Interviewer: What surface of the target does this binder cover?

Designer: It covers a helical face and a neighboring strand of a DUF1797 family protein from the Terrabacteria group, where exposed hydrophobic side chains lie among acidic ones. The binder is a nanobody. Every structure, gain, loss and unchanged result discussed here is computed, not measured.

Interviewer: The target sequence is: MDKSELSAILKRLEAMRTTEATEVQSRRFEKEGVQRGQVAYDPATSTYTLQEFNPDQTFEFDNIDLVAIELYDLLTDN

The starting nanobody is: AVQLQASGGGFVQPGGSLRLSCAASGFTVIDYMMGWFRQAPGKEREFVSAITAGNGNTYYADSVKGRFTISRDNSKNTVYLQMNSLRAEDTATYYCAAGDRARGFRREDFYWGQGTQVTVSS

Modelled complex:
């Protein structure tokens, strides 16, 4: 069951929205000590940006649930 | 061409159940993130549920968790949404969508089906 891991990811993403800062917030996500991605949240545009590594790709999201599921897939995929 | 055909909507009393179907052509549903969204009049289209490509991990919006179940049948290239314990606030047009990593994950990047109407009323 991977339900608790997805909930943990969503909780971390929600925390990025609840800061009082007006600047872009960023969080790094790792699997087994290797950074697999980084998520930035821009409160001015309410946009999440997921940067994936190896290969390097960047995607924009306008929905937190979709960021969470794609990030979860990234962290559980080999 | 990629096509998504949603069906199975209708009128149902509160507490009732419906099963929506999303038949896909032009791609294989196991290879895409498949999702359901809904839109009530005067509101933005909101996320309901998704199932990931390959592994088939499922995710649900808090408002439907425990009541709705997303699934897929690869032999029919179809995704389903089983909706139980329906409430008036579930009334909306329901859309299925397919997300391809090559296109991106903003709403305009998804392939969208035609909607199917779900109405929950006494």

Numbering is sequential along each chain, with no antibody scheme. What does N57T, in CDR2, do?

Designer: Predicted binding stays about the same. Binder Asn57 rests against target Tyr72, and threonine adds contact with target Ile69 and a hydrogen bond to Asp73. These bring no clear advantage, so the starting design remains the incumbent, the one each candidate must beat.

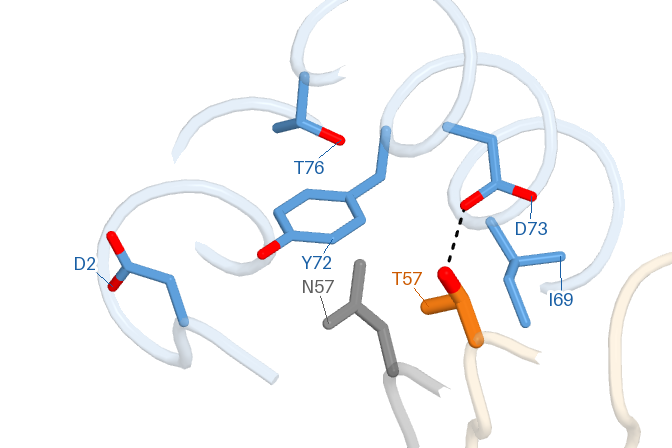
N57T, with the old side chain gray, the new one orange, and target residues including Ile69, Tyr72 and Asp73 blue. The close-ups each come from a single predicted structure, whose polar contacts are dashed; the discussion ignores those that don't recur across predictions.

Interviewer: And Y59Q, in the same loop?

Designer: It is predicted to strengthen binding greatly, and this candidate becomes the incumbent. Glutamine gives up tyrosine's contacts with target Leu6 and Leu10 but keeps Ile69 and the hydrogen bond to Asp65. Elsewhere, binder Thr52 gains a hydrogen bond to target Asp73, while binder Phe47 and Asn57 reach target Asn63 and Met1, respectively. A slimmer polar side chain may let its neighbors settle closer.

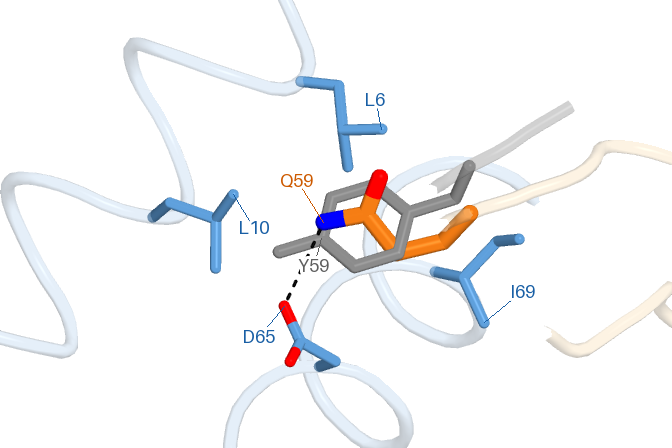
Y59Q beside target Leu6, Leu10, Asp65 and Ile69.

Interviewer: What about F105R, in CDR3?

Designer: The calculation disfavors it. Binder Phe105 lies against target Phe59, Phe61 and Glu70. Arginine keeps the Phe61 contact and forms a salt bridge with Glu70, but loses Phe59. Pairing charges apparently fails to replace the packing among aromatic rings.

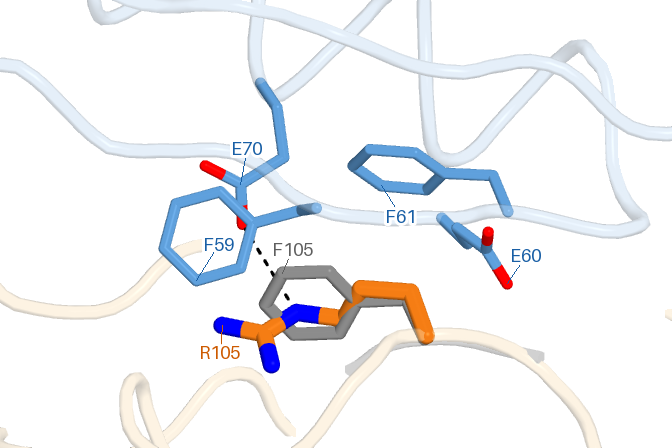
F105R beside target Phe59, Glu60, Phe61 and Glu70.

Interviewer: Suppose CDR3 takes R101K, G104Y and R107N together.

Designer: Binding is predicted to weaken sharply. In the incumbent, Arg101 forms salt bridges with target Glu52 and Glu70, Gly104 grazes target Glu60, and Arg107 makes a backbone hydrogen bond to target Asp62. The candidate cannot be placed reliably, so its contacts are unknown, and no single substitution can be blamed.

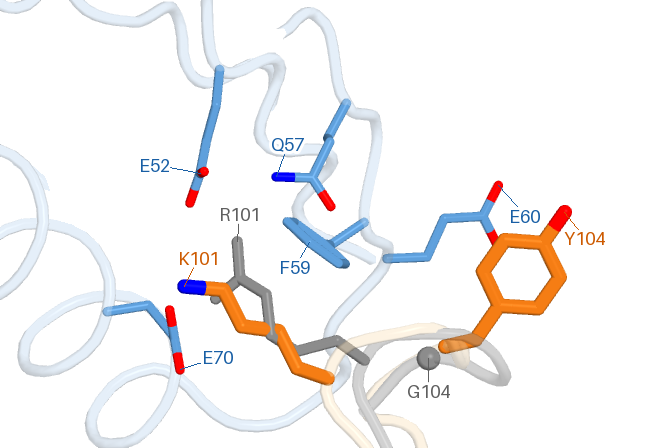
R101K and G104Y with target Glu52, Gln57, Phe59, Glu60 and Glu70.

Interviewer: How does M33Y fare in CDR1?

Designer: It is strongly disfavored by the calculation. Binder Met33 touches target Leu66 and Glu70. Tyrosine gains a hydrogen bond to Glu70 but leaves Leu66, and binder Phe105 loses its backbone hydrogen bond with target Glu60. The rigid ring probably fits poorly where flexible methionine can adapt.

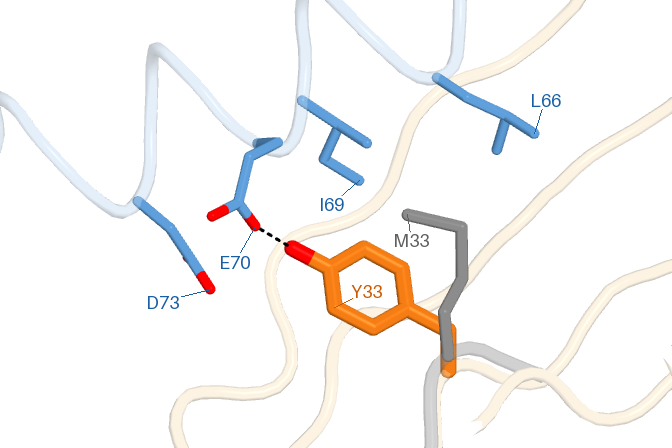
M33Y near target Leu66, Ile69, Glu70 and Asp73.

Interviewer: And F110K, toward the end of CDR3?

Designer: This is predicted to weaken binding severely. Binder Phe110 covers target Leu66, whereas the lysine candidate has no dependable placement. A charged side chain is plausibly a poor partner for that leucine, even on an acidic target.

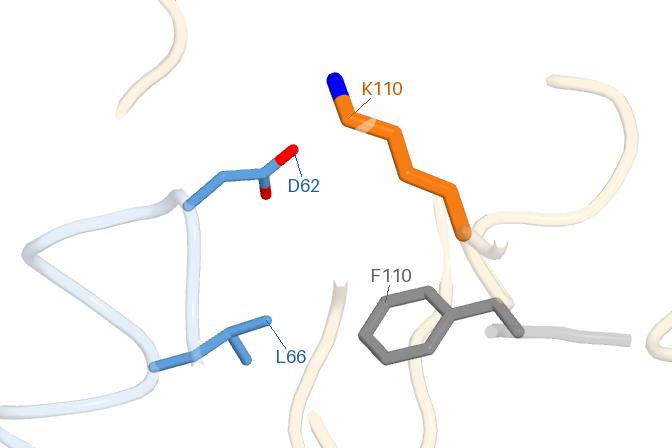
F110K with target Asp62 and Leu66.

Interviewer: What happens when N57T joins A102S and R107Y in CDR3?

Designer: The combination is favored by the calculation, and all three carry forward. Binder Thr57 makes the contacts that asparagine already makes in the incumbent, and position 102 has no stable contact either way. Binder Tyr107 keeps the backbone hydrogen bond to target Asp62 and adds packing against Asp62 and Asn63. Binder Arg106 also gains a salt bridge with target Glu60, and binder Glu108 no longer sits near the like charge of target Asp62. That suggests a better CDR3 fit, though no substitution is isolated.

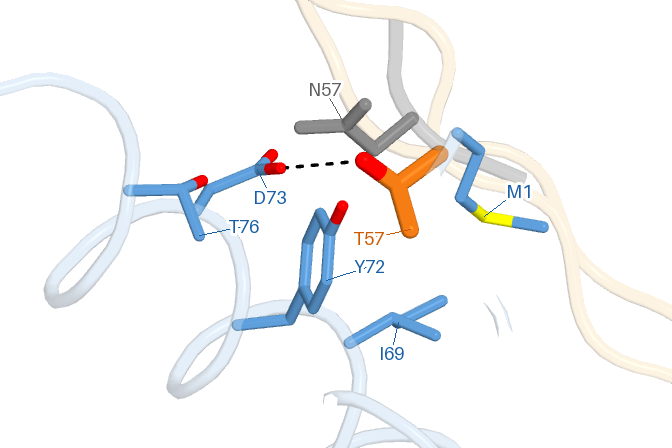
N57T among target Met1, Ile69, Tyr72, Asp73 and Thr76.

Interviewer: From there, what do T57N, Q59Y and Y107E do?

Designer: They are predicted to weaken binding greatly. Binder Asn57 keeps only its hydrogen bond to target Asp73, and binder Tyr59 reaches target Leu6 but loses Asp65. Binder Glu107 hydrogen-bonds to target Asn63, yet brings negative charge beside Asp62. Both lost packing and repulsion could contribute.

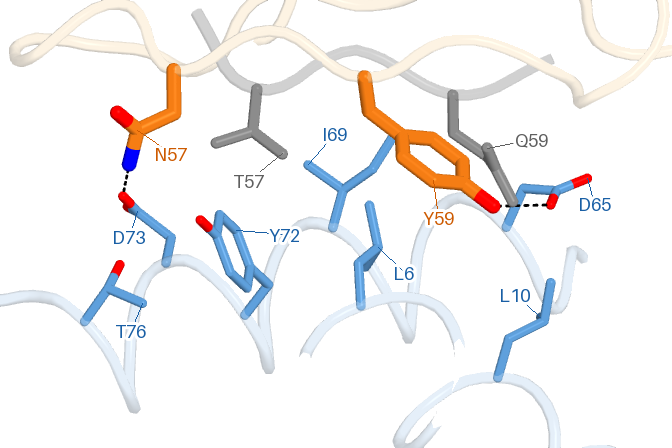
Q59Y and T57N with target residues including Leu6, Asp65, Ile69 and Asp73.

Interviewer: What about T58Y, in CDR2?

Designer: It is predicted to strengthen binding and joins the incumbent. Binder Thr58 only brushes the target, while tyrosine lies against target Met1 and Lys3. The larger ring's reach seems to outweigh some losses: binder Asn55 gives up a hydrogen bond to target Asp77, and binder Gln59 loses its hydrogen bond to target Asp65 and its contact with Ile69.

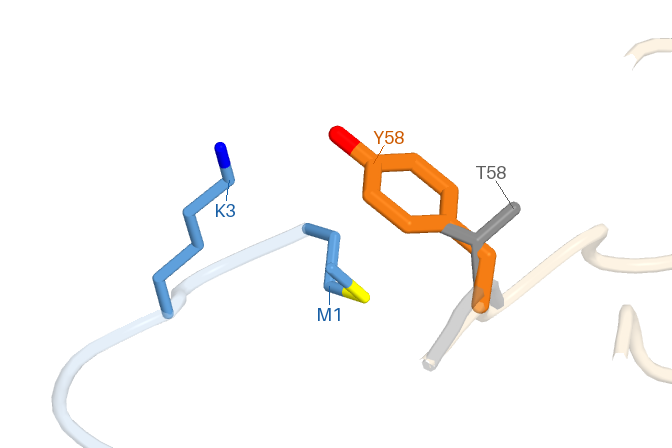
T58Y beside target Met1 and Lys3.

Interviewer: How about A50M in CDR2, with F105R and Y107H?

Designer: The calculation heavily disfavors that candidate. Binder Met50 packs against target Leu66 and Ile69, which alanine hardly reaches. However, Arg105 again loses target Phe59, and His107 trades tyrosine's packing on the target loop for another hydrogen bond to Asp62. The lost packing may dominate, but the methionine's own effect is unknown.

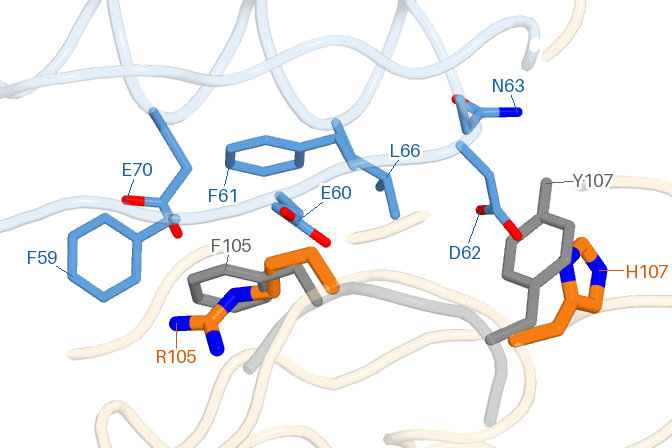
F105R and Y107H with target residues including Phe59, Phe61, Asp62 and Asn63.

Interviewer: And N55R in CDR2, together with Y58T and Y107E?

Designer: That set is predicted to weaken binding. Binder Asn55 simply touches target Asp73, whereas arginine forms salt bridges with Asp73 and Asp77. Against that, Thr58 loses target Met1 and Lys3, Glu107 puts its charge near target Asp62, and binder Arg106 loses its salt bridges. The new charge pairs apparently cannot cover those costs.

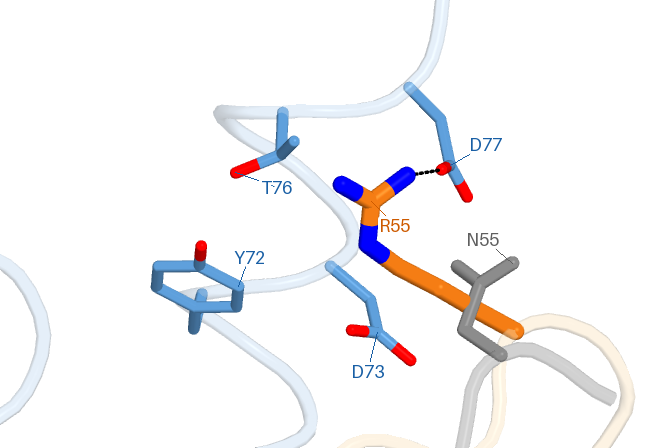
N55R near target Tyr72, Asp73, Thr76 and Asp77.

Interviewer: What does T57L do alone?

Designer: It is disfavored by the calculation. Leucine still touches target Met1 and Tyr72, but lacks threonine's Ile69 contact and hydrogen bond to Asp73. Binder Thr52 and Asn55 also lose hold of that aspartate, suggesting that a larger, nonpolar side chain disturbs the polar cluster around it.

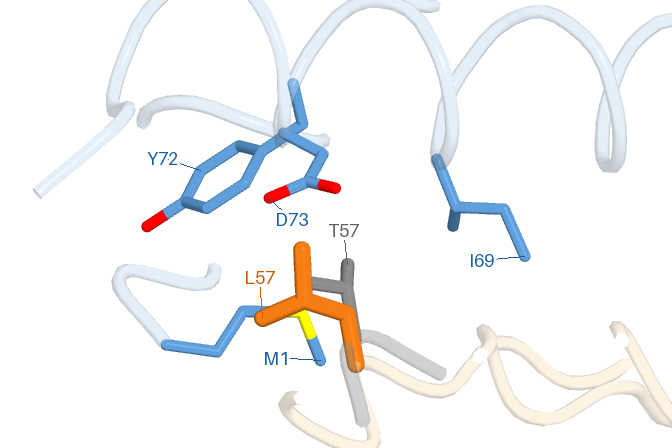
T57L among target Met1, Ile69, Tyr72 and Asp73.

Interviewer: What if T57N and Y58T accompany R101S?

Designer: Together they are predicted to weaken binding by a wide margin. Binder Ser101 still touches target Phe59, but loses arginine's salt bridges to Glu52 and Glu70 and its hydrogen bond to Gln57. In CDR2, Asn57 loses target Ile69 and Thr58 loses the tyrosine's packing. The missing charge is a likely contributor, though its share cannot be separated.

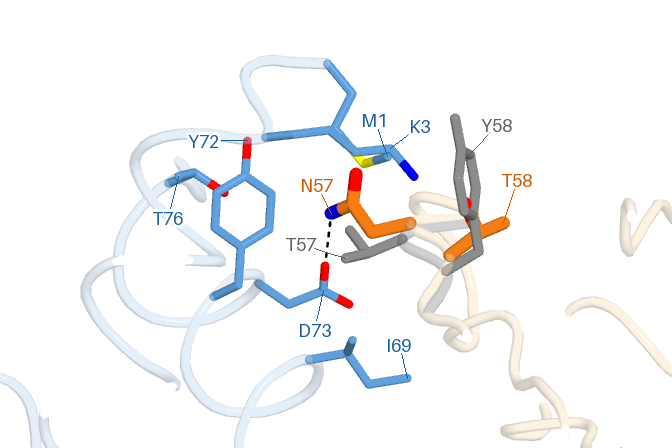
T57N and Y58T with target residues including Met1, Lys3, Ile69 and Tyr72.

Interviewer: And the candidate with M33L, T57N and Y107E?

Designer: The calculation disfavors it. Binder Leu33 keeps methionine's contacts with target Leu66 and Glu70, but both it and binder Asn57 lose target Ile69. Binder Glu107 again replaces ring packing with a like charge near target Asp62. Any of these could matter.

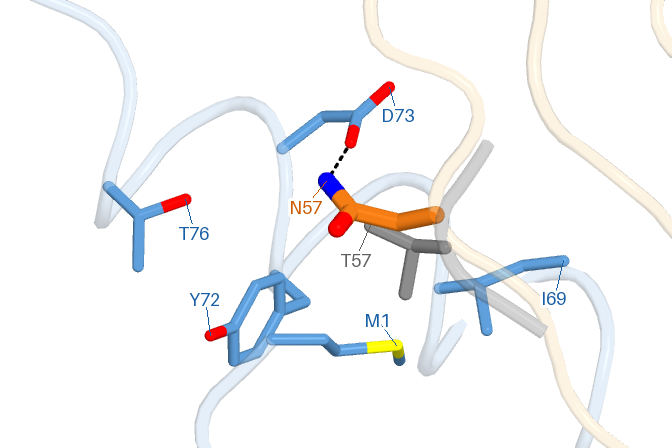
T57N beside target Met1, Ile69, Tyr72, Asp73 and Thr76.

Interviewer: How does Q59L compare with the incumbent?

Designer: It is predicted to weaken binding drastically. Binder Gln59 sits against target Asp65, and with leucine no trustworthy arrangement emerges, so there are no new contacts to explain the result. Since tyrosine also does much worse than glutamine, this site may need both polarity and modest bulk.

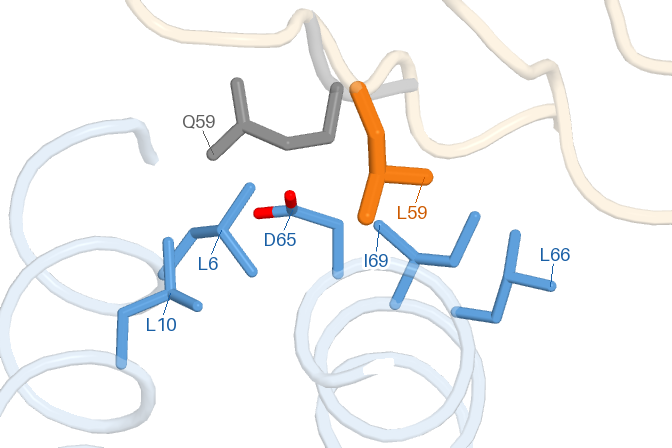
Q59L laid onto the earlier design's pose, with target Leu6, Leu10, Asp65, Leu66 and Ile69.

Interviewer: What about T57H?

Designer: Histidine is disfavored by the calculation. It preserves the hydrogen bond to target Asp73 but loses Ile69, and binder Asn55 loses contact with that aspartate. Hydrogen bonding alone seems insufficient, and threonine's compact shape may fit better.

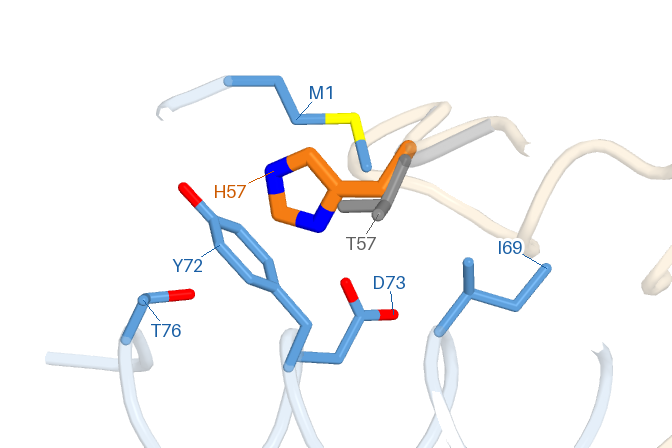
T57H among target Met1, Ile69, Tyr72, Asp73 and Thr76.

Interviewer: And F105R alone, on this incumbent?

Designer: Here it is predicted to weaken binding greatly. Arginine gains a salt bridge with target Glu70 and a backbone hydrogen bond with Glu60, but once more loses Phe59. That supports the inference that this patch prefers an aromatic partner.

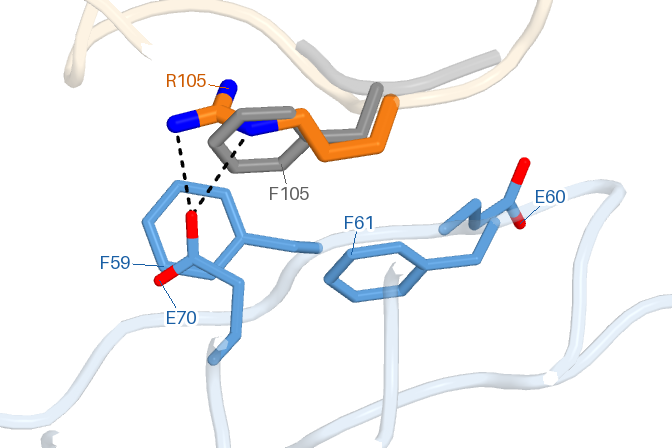
F105R with target Phe59, Glu60, Phe61 and Glu70.

Interviewer: Which design comes out best overall?

Designer: The one carrying N57T, T58Y, Y59Q, A102S and R107Y. It is predicted to bind far more strongly than the start, with a confidently modelled interface. Its sequence is: AVQLQASGGGFVQPGGSLRLSCAASGFTVIDYMMGWFRQAPGKEREFVSAITAGNGTYQYADSVKGRFTISRDNSKNTVYLQMNSLRAEDTATYYCAAGDRSRGFRYEDFYWGQGTQVTVSS

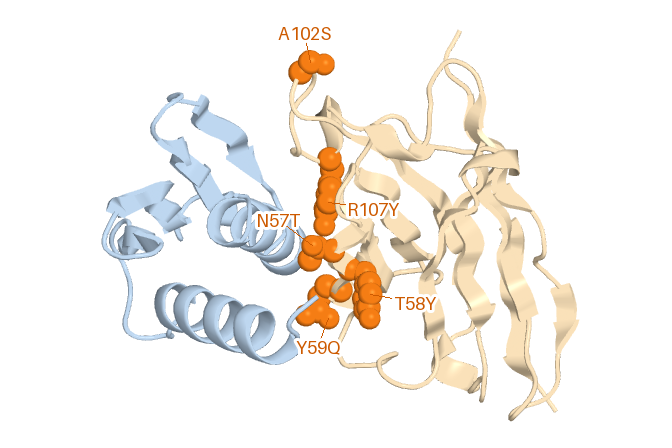
The whole final complex, with the target pale blue, the binder pale orange and side chains that differ from the start as orange spheres.

Interviewer: So what does this target want from a binder?

Designer: The predictions favor hydrophobic cover for its exposed nonpolar residues: binder Met33, Phe47 and Phe110 around target Leu66, and binder Phe105 against target Phe59 and Phe61. In CDR2 they favor compact polar residues, Thr52 and Thr57, that meet both target Ile69 and Asp73, along with glutamine at 59 beside target Asp65 and tyrosine at 58 reaching target Met1 and Lys3. In CDR3, the favored design pairs Arg101 with target Glu52 and Glu70, pairs Arg106 with target Glu60 and Asp62, and lays Tyr107 on the target loop, though none of those three positions is varied alone.

The predictions argue against putting charges in place of binder Phe105 or Phe110, a bulky ring at 33 or 59, leucine at 57 or 59, histidine at 57, and probably an acid at 107. Even on this acidic surface, they favor keeping well-fitted packing over trading it for another salt bridge or hydrogen bond.